The site on this target, a DUF4326 domain-containing protein from Actinomycetes, mixes long, positively charged arginine and lysine side chains with the rings of tyrosine, proline and tryptophan. A binder had to cover the nonpolar surfaces without stranding the charges beside them. All structures and binding outcomes here came from a predictive model, and none was measured experimentally.

The target sequence was: MAAPTRYQRSRRKGHHVPAGVTYVGRPTKWANPFGKQELRPRFGDGWREEAGRRFHRMIAERRAGDPSERGSAYPSDEEIRAELVGLDLSCWCPIPKKGEPDWCHAAALISIANDIDDPTLR

The starting design, a 69-residue minibinder with three helices, was: HLDNVTHADIDAMLDAYKKGKGPAHLPESYARLAYELYLDIPDEESEDGKIIKDIYDYFKAQGYLDDLQ

Predicted starting complex, target first:
């Protein structure tokens, strides 16, 4: 079985994500707790990548036994597996160029839900 | 609450905006959804991004979002 796919919600007129893709952006419980309002003042147009990197770090720290407050409040690995296994996921983040890491939290959720080895989450 | 927002929910708001050719005819219940989506969208020139921002700006100017900061 091929791994689930991460989709970008809408950059183009008339474009829709395929039927059955699960939206994991705000305001769902799967949303990245690091967001534009907090990060854009400091990081400008880089805020989205910074939010994704912070999400990956949050999960890695939680897995190492040292969760932040946000890491403790975010759905557990077990909950992510139970609800998101096998699902294609979408958010607003641009799809990275081939060969570049996908820092979107939706990519991290796919890795977690499907037990895919992801060095950024270690 | 908006915990279970789907692509269909987002599409419905965007379609209503397009049919009314602007935000003025939208129900005020869309104020919170537009705000939450605005927090995630890029500020770039996407079709959906422009619409969401316009809806957000409209409801913010009407005072519907004053208690969210």
């Amino acid at each position: 079985m091929a791994a689930p796919t991460r989709y970008q919600r809408s950059r183009r007129k008339g474009h829709h994500v395929p039927a059955g893709v699960t939206y994991v952006g705000r305001p769902t419980k799967w949303a990245n707790p690091f967001g534009k309002q907090e990060l854009r003042p400091r990081f400008g147009d880089g805020w989205r990548e910074e939010a994704g990197r912070r999400f990956h770090r949050m999960i890695a720290e939680r897995r190492a036994g040292d969760p932040s407050e946000r890491g403790s409040a975010y759905p557990s690995d077990e909950e992510i597996r139970a609800e998101l296994v096998g699902l294609d996921l979408s958010c607003w983040c641009p799809i990275p160029k081939k060969g570049e890491p996908d820092w979107c939290h939706a990519a991290a959720l796919i890795s977690i839900a499907n037990d895919i080895d992801d060095p950024t989450l270690r | 609450h908006l915990d279970n927002v789907t692509h269909a929910d987002i599409d419905a708001m965007l379609d209503a905006y397009k049919k009314g050719k602007g935000p003025a005819h939208l129900p005020e219940s869309y104020a919170r959804l537009a705000y939450e989506l605005y927090l995630d969208i890029p500020d770039e020139e996407s079709e959906d991004g422009k619409i969401i921002k316009d809806i957000y700006d409209y409801f913010k100017a009407q005072g519907y979002l004053d208690d969210l900061q």

Its N-terminal loop and first helix lay against the target's Arg9, Tyr23 and Pro27, while its second helix and the following loop met the target's Arg26, Lys36 and Trp92. Each variant was made from the running best and compared with it.

The first variant changed Asp11 to Glu in the binder's first helix, where the aspartate formed a salt bridge with the target's Arg9. It came out behind in the prediction. The bridge survived and binder Leu33 gained contact with target Pro27, but binder Ile10 no longer packed on Arg9. The extra methylene may have held the arginine in a less favorable position.

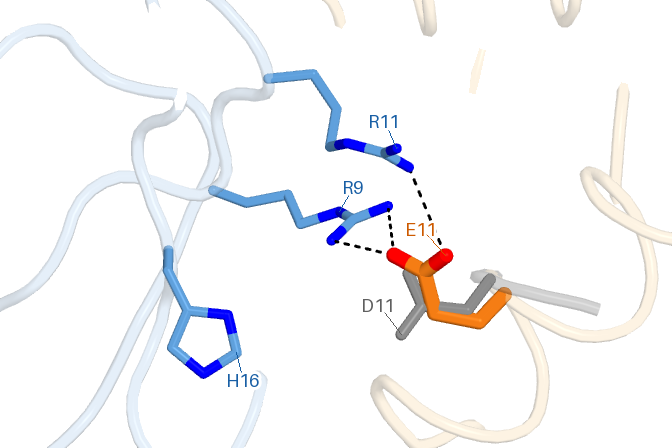
Asp11 to Glu is shown near target Arg9, Arg11 and His16, with the old side chain gray, the new one orange and target residues blue. The close-ups each come from a single predicted structure, whose polar contacts are dashed; only those that persist from model to model count as bonds in the text.

The next variant combined Asp3 to Glu with Lys18 to Glu. Loop residue Asp3 had only grazed the target's Pro27, Thr28 and Lys29, and Lys18, in the first helix, had no steady contact. Computed binding went up, and this became the running best. Glu3 remained peripheral, whereas Glu18 formed a salt bridge with the target's Arg11, as did binder Asp11, Asp15 and Asp48, while binder Leu14 packed against it. Reversing the charge at position 18 plausibly drew this arginine into an acidic patch, although neither mutation was tested alone.

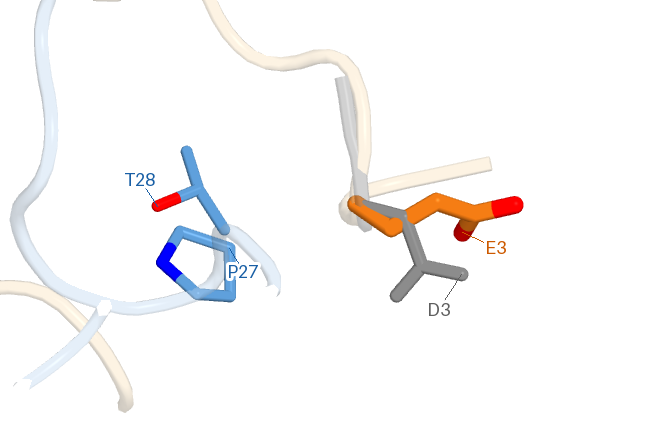
Asp3 to Glu is shown beside target Pro27 and Thr28.

With both glutamates carried forward, Ile10 to Phe altered a first-helix residue that packed on the target's Arg9, Tyr23 and Trp92. The variant was far inferior by the score. The model could not place it confidently, so its contacts could not be read. A rigid ring was probably too large for the space that isoleucine filled.

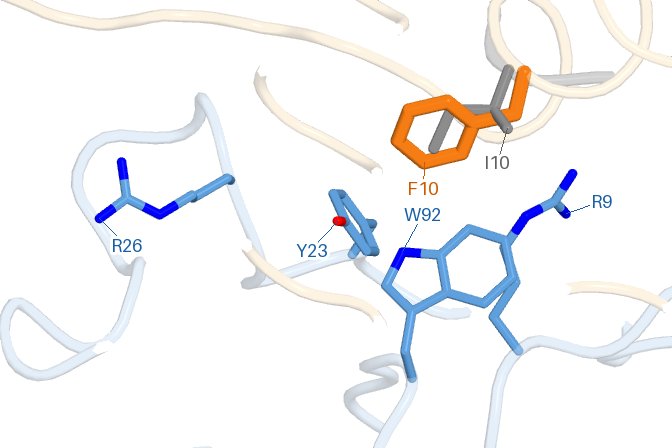
Ile10 to Phe is shown among target Arg9, Tyr23, Arg26 and Trp92.

Leu39 to Ile and Asp40 to Phe were made together at the end of the second helix. Leu39 had rested on the target's Arg26 and Gln37. Asp40 had packed on target Arg26 and Trp92, hydrogen-bonded to the Arg26 backbone and held target Arg48 through a salt bridge and a backbone hydrogen bond. Predicted binding fell sharply. Ile39 kept its packing and added a backbone hydrogen bond to target Lys36. Phe40 lay against target Arg26, Asn32, Gly35, Trp47 and Cys91 but made none of the aspartate's polar bonds, which suggested that added packing could not replace them.

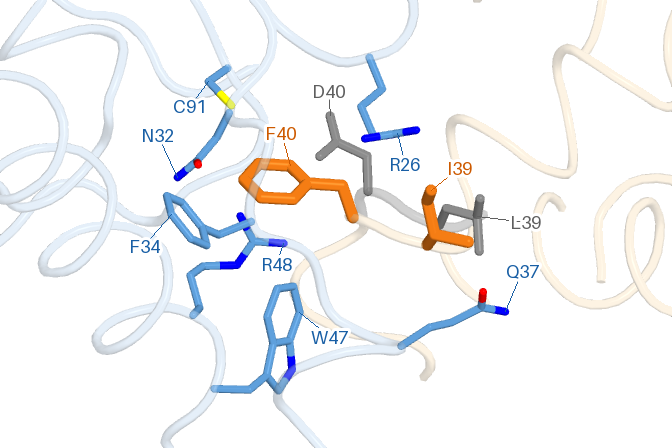
Asp40 to Phe and Leu39 to Ile are shown with target Arg26, Asn32, Gln37, Trp47, Arg48 and Cys91.

Another variant paired Glu36 to Met with Ile52 to Leu. Glu36, in the second helix, had packed on the target's Arg26 and Pro27 and formed a salt bridge with the arginine; Ile52, in the third, had touched target Trp92. The pair was predicted to bind more weakly. Leu52 still reached Trp92, but Met36 retained only Pro27, and binder Asp40 switched its salt bridge from target Arg48 to Arg26. Removing one acid may have left the other to serve two arginines.

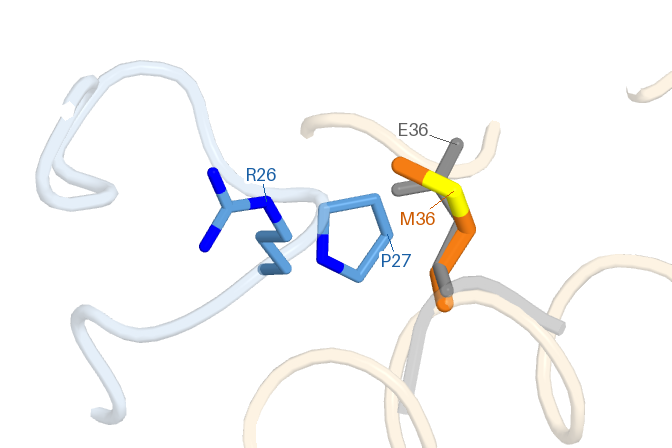
Glu36 to Met is shown next to target Arg26 and Pro27.

In the binder's N-terminal loop, Val5 to Lys replaced a side chain that sat on the target's Tyr23 and Pro27. This variant came out far behind in the prediction. Lys5 found no lasting partner, and its neighbors shifted: binder Thr6 moved onto the two rings, Leu2 left Pro27, and His7 lost its packing on target Arg9 and Val17. A long, charged side chain apparently could not occupy this nonpolar patch.

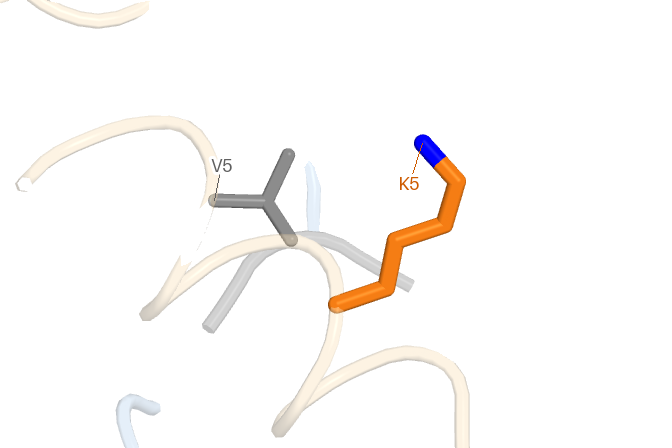
Val5 to Lys is shown with the old binder laid onto the new pose and no target residue near enough to draw.

Asp11 to Asn was then combined with Leu33 to Ala. In the running best, Asp11 bridged the target's Arg9 and Arg11, while Leu33, in the second helix, only brushed target Pro27. Computed binding dropped steeply, and no reliable pose emerged. Neutralizing the aspartate could have released both arginines, but shrinking the leucine could also have loosened the binder's fold.

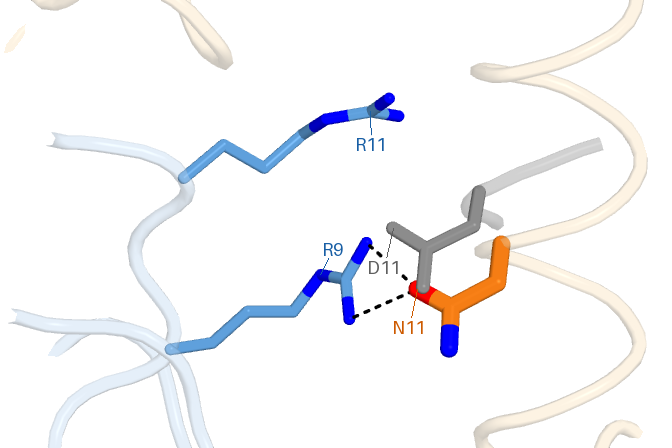
Asp11 to Asn is shown with target Arg9 and Arg11.

Ile41 to Val came with Lys60 to Arg. Ile41, in the loop after the second helix, had packed on the target's Trp92 and hydrogen-bonded through its backbone to target Lys36; Lys60, in the third helix, had no stable contact. The variant was inferior by the score. Val41 kept both interactions and Arg60 remained unengaged, but binder Asp40 lost its salt bridge to target Arg48. The smaller side chain may have supported the loop less well, though the contacts left the cause uncertain.

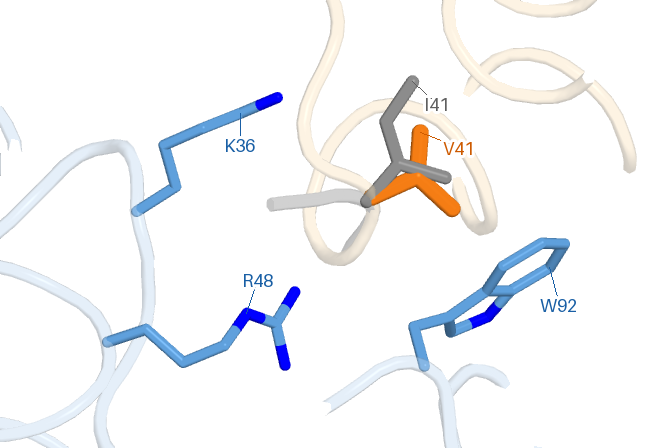
Ile41 to Val is shown with target Lys36, Arg48 and Trp92.

Val5 to Met returned to the binder residue lying on the target's Tyr23 and Pro27. Computed binding went down. Methionine packed on the same rings, so the contacts did not explain the loss. Taken with the lysine result, it suggested a preference for a compact nonpolar side chain over a long, flexible one.

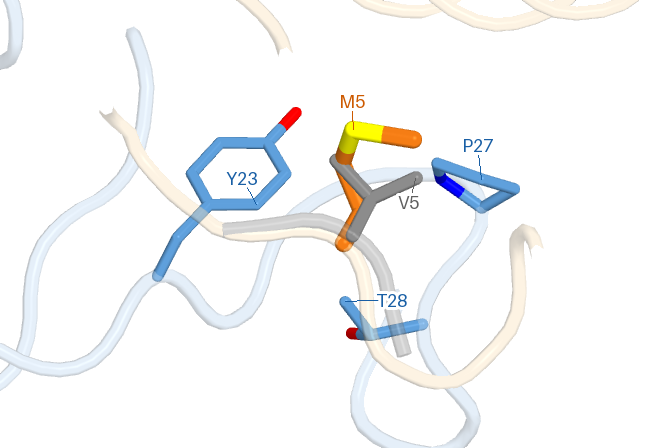
Val5 to Met is shown against target Tyr23, Pro27 and Thr28.

Asp48 to Lys reversed a charge in the third helix, where the aspartate had formed salt bridges with the target's Arg9 and Arg11 and packed on Arg11 and Trp92. The variant was predicted to bind much more weakly. Lys48 touched target Ser10 and Arg11 but placed its positive charge close to both arginines, most likely turning attraction into repulsion.

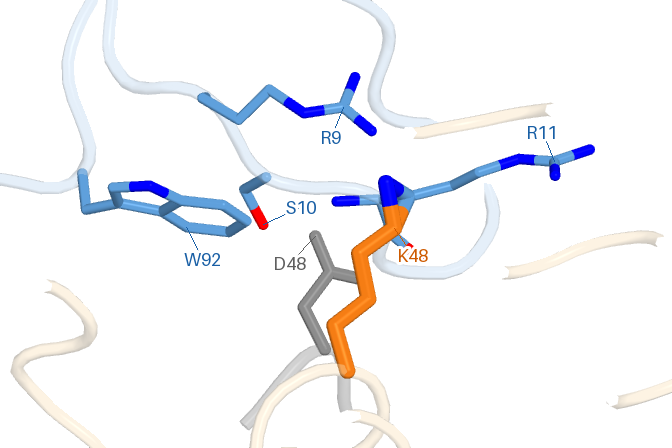
Asp48 to Lys is shown with target Arg9, Ser10, Arg11 and Trp92.

Leu33 to Glu and Glu47 to Asp changed two marginal binder residues, the first barely reaching target Pro27 and the second, in the third helix, skimming target Arg11 and Arg12. Together they fell far behind in the prediction. Neither new residue held a contact, and such small changes at the interface did not account for the drop. Since both variants that removed Leu33 fared badly, it may have supported the binder's fold, but it was never mutated alone.

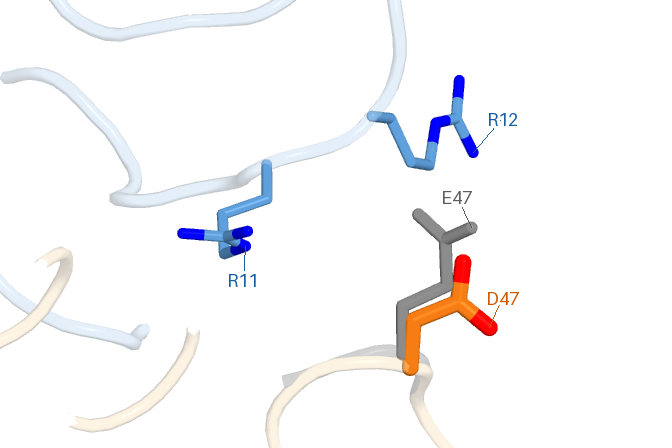
Glu47 to Asp is shown near target Arg11 and Arg12.

Glu3 to Trp was tested with Leu14 to Asp. Glu3 had lain at the fringe of the target's Pro27, Thr28 and Lys29, and Leu14, in the first helix, had packed on target Arg11. The combination was inferior by the score. Trp3 packed on Thr28 and Lys29, and Asp14 bridged target Arg9 and Arg11, but binder Asp11, Asp15 and Asp48 all lost their bridges to Arg11. The added acid seemed to compete with its neighbors rather than reinforce them.

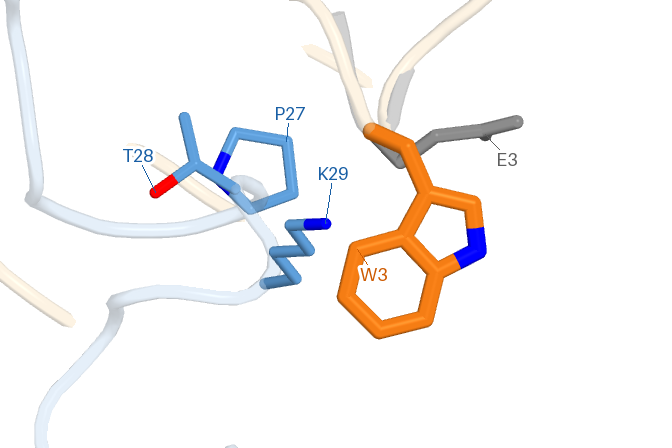
Glu3 to Trp is shown beside target Pro27, Thr28 and Lys29.

His7 to Leu was paired with Ile41 to Leu. His7, at the start of the first helix, had hydrogen-bonded to the target's Arg9 and Ser90 and packed on Arg9, Val17 and Tyr23; Ile41 had contacted target Lys36 and Trp92. Predicted binding weakened. Leu7 added packing on target Val21 but gave up the hydrogen bonds. Leu41 lost Trp92, and binder Asp40 lost its bonds to target Arg48. Either mutation could have been responsible.

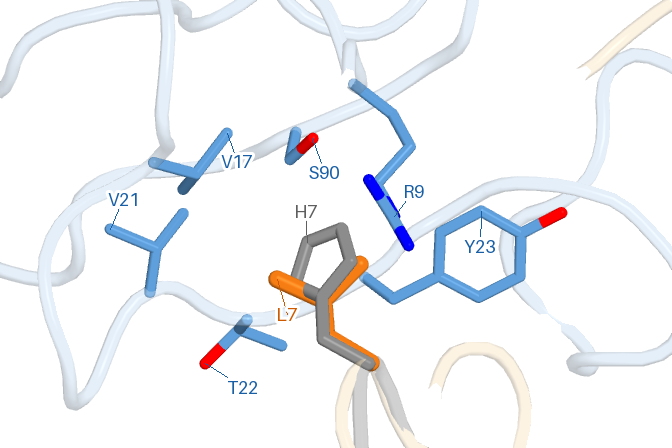
His7 to Leu is shown among target Arg9, Val17, Val21, Tyr23 and Ser90.

His7 to Asn, made alone, again replaced the ring that hydrogen-bonded to the target's Arg9 and Ser90. This variant was predicted to bind more tightly and became the running best. Asn7 preserved those bonds and the packing on target Tyr23, and added a hydrogen bond to the backbone of target Val21. A small amide, able both to donate and to accept, probably matched this pocket better, enough to offset the loss of the salt bridges from binder Asp11 and Asp48 to target Arg11.

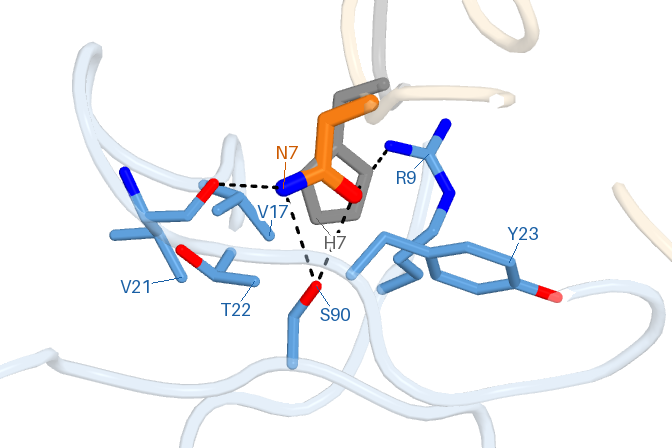
His7 to Asn is shown with target Arg9, Val21, Tyr23 and Ser90.

With Asn7 retained, Glu36 to Gln and Ile41 to Lys were introduced. Glu36 had contacted the target's Arg26 and Pro27, and Ile41 the target's Lys36 and Trp92. Computed binding went down by a wide margin. Gln36 kept only Pro27, Lys41 hardly touched the target, and salt bridges vanished from binder Asp40 to target Arg48 and from binder Glu44 to target Lys36 and Arg40. Both mutations made the binder more positive opposite a basic surface, which likely dislodged the loop.

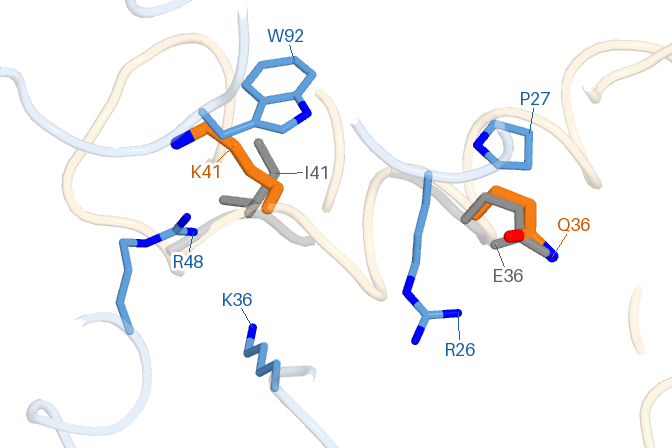
Ile41 to Lys and Glu36 to Gln are shown with target Arg26, Pro27, Lys36, Arg48 and Trp92.

Asn7 to Asp put a charge in place of the amide that bonded to the target's Arg9, Ser90 and Val21 backbone. It came out behind in the prediction. Asp7 formed a salt bridge with Arg9 and kept Ser90, but lost the bond to Val21. A carboxylate cannot donate a hydrogen to a backbone carbonyl, which probably cost more than the bridge supplied.

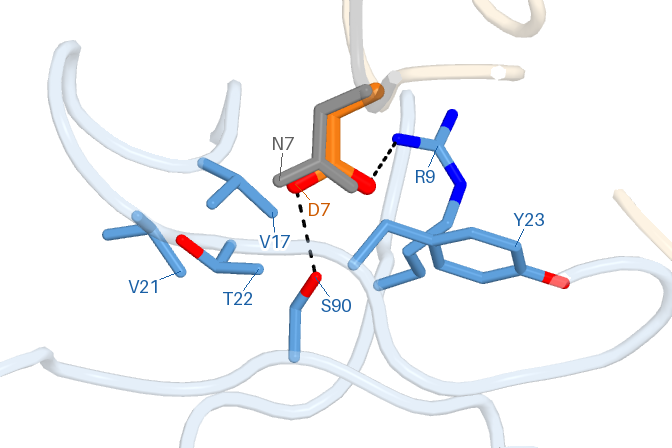
Asn7 to Asp is shown with target Arg9, Val21, Tyr23 and Ser90.

The best design overall carried Asp3 to Glu, His7 to Asn and Lys18 to Glu. It had a confidently modelled interface and was predicted to bind much more tightly than the starting design.

Its sequence was: HLENVTNADIDAMLDAYEKGKGPAHLPESYARLAYELYLDIPDEESEDGKIIKDIYDYFKAQGYLDDLQ

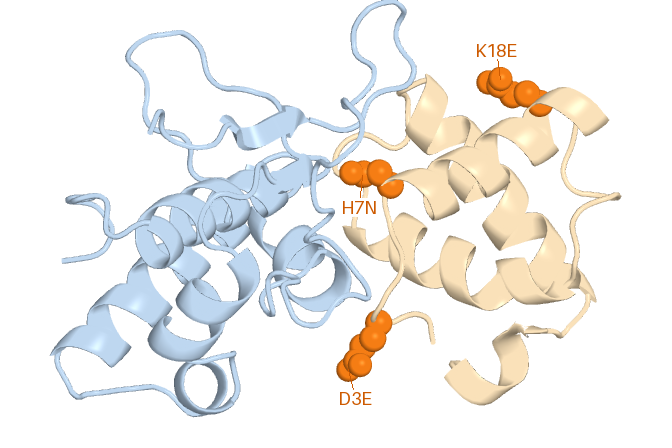
The final complex is shown with the target pale blue, the binder pale orange and the side chains that differ from the start as orange spheres.

The predictions favored a binder that met this target's basic residues with well-placed acids: Asp11 at target Arg9, Asp15 and Glu18 at target Arg11, Glu36 at target Arg26, Asp40 at target Arg48, and Glu44 at target Lys36 and Arg40, with Asp48 lying beside target Arg11. Between these charges they favored compact aliphatic side chains, with binder Val5 on target Tyr23 and Pro27, Ile10 between target Arg9, Tyr23 and Trp92, and Ile41 and Ile52 on Trp92. Binder position 7 did best with a small neutral amide that could reach target Arg9, Ser90 and the Val21 backbone together.

The predictions disfavored lysine at binder positions 5 and 48, an aromatic ring at 10, and longer side chains at 5 and 11. Paired mutations also argued, less directly, against lysine at 41, removing the acids at 11, 36 and 40, and replacing Leu33. Extra negative charge was not favored everywhere: variants with aspartate at 7 or 14 made new salt bridges but lost existing bonds and came out behind.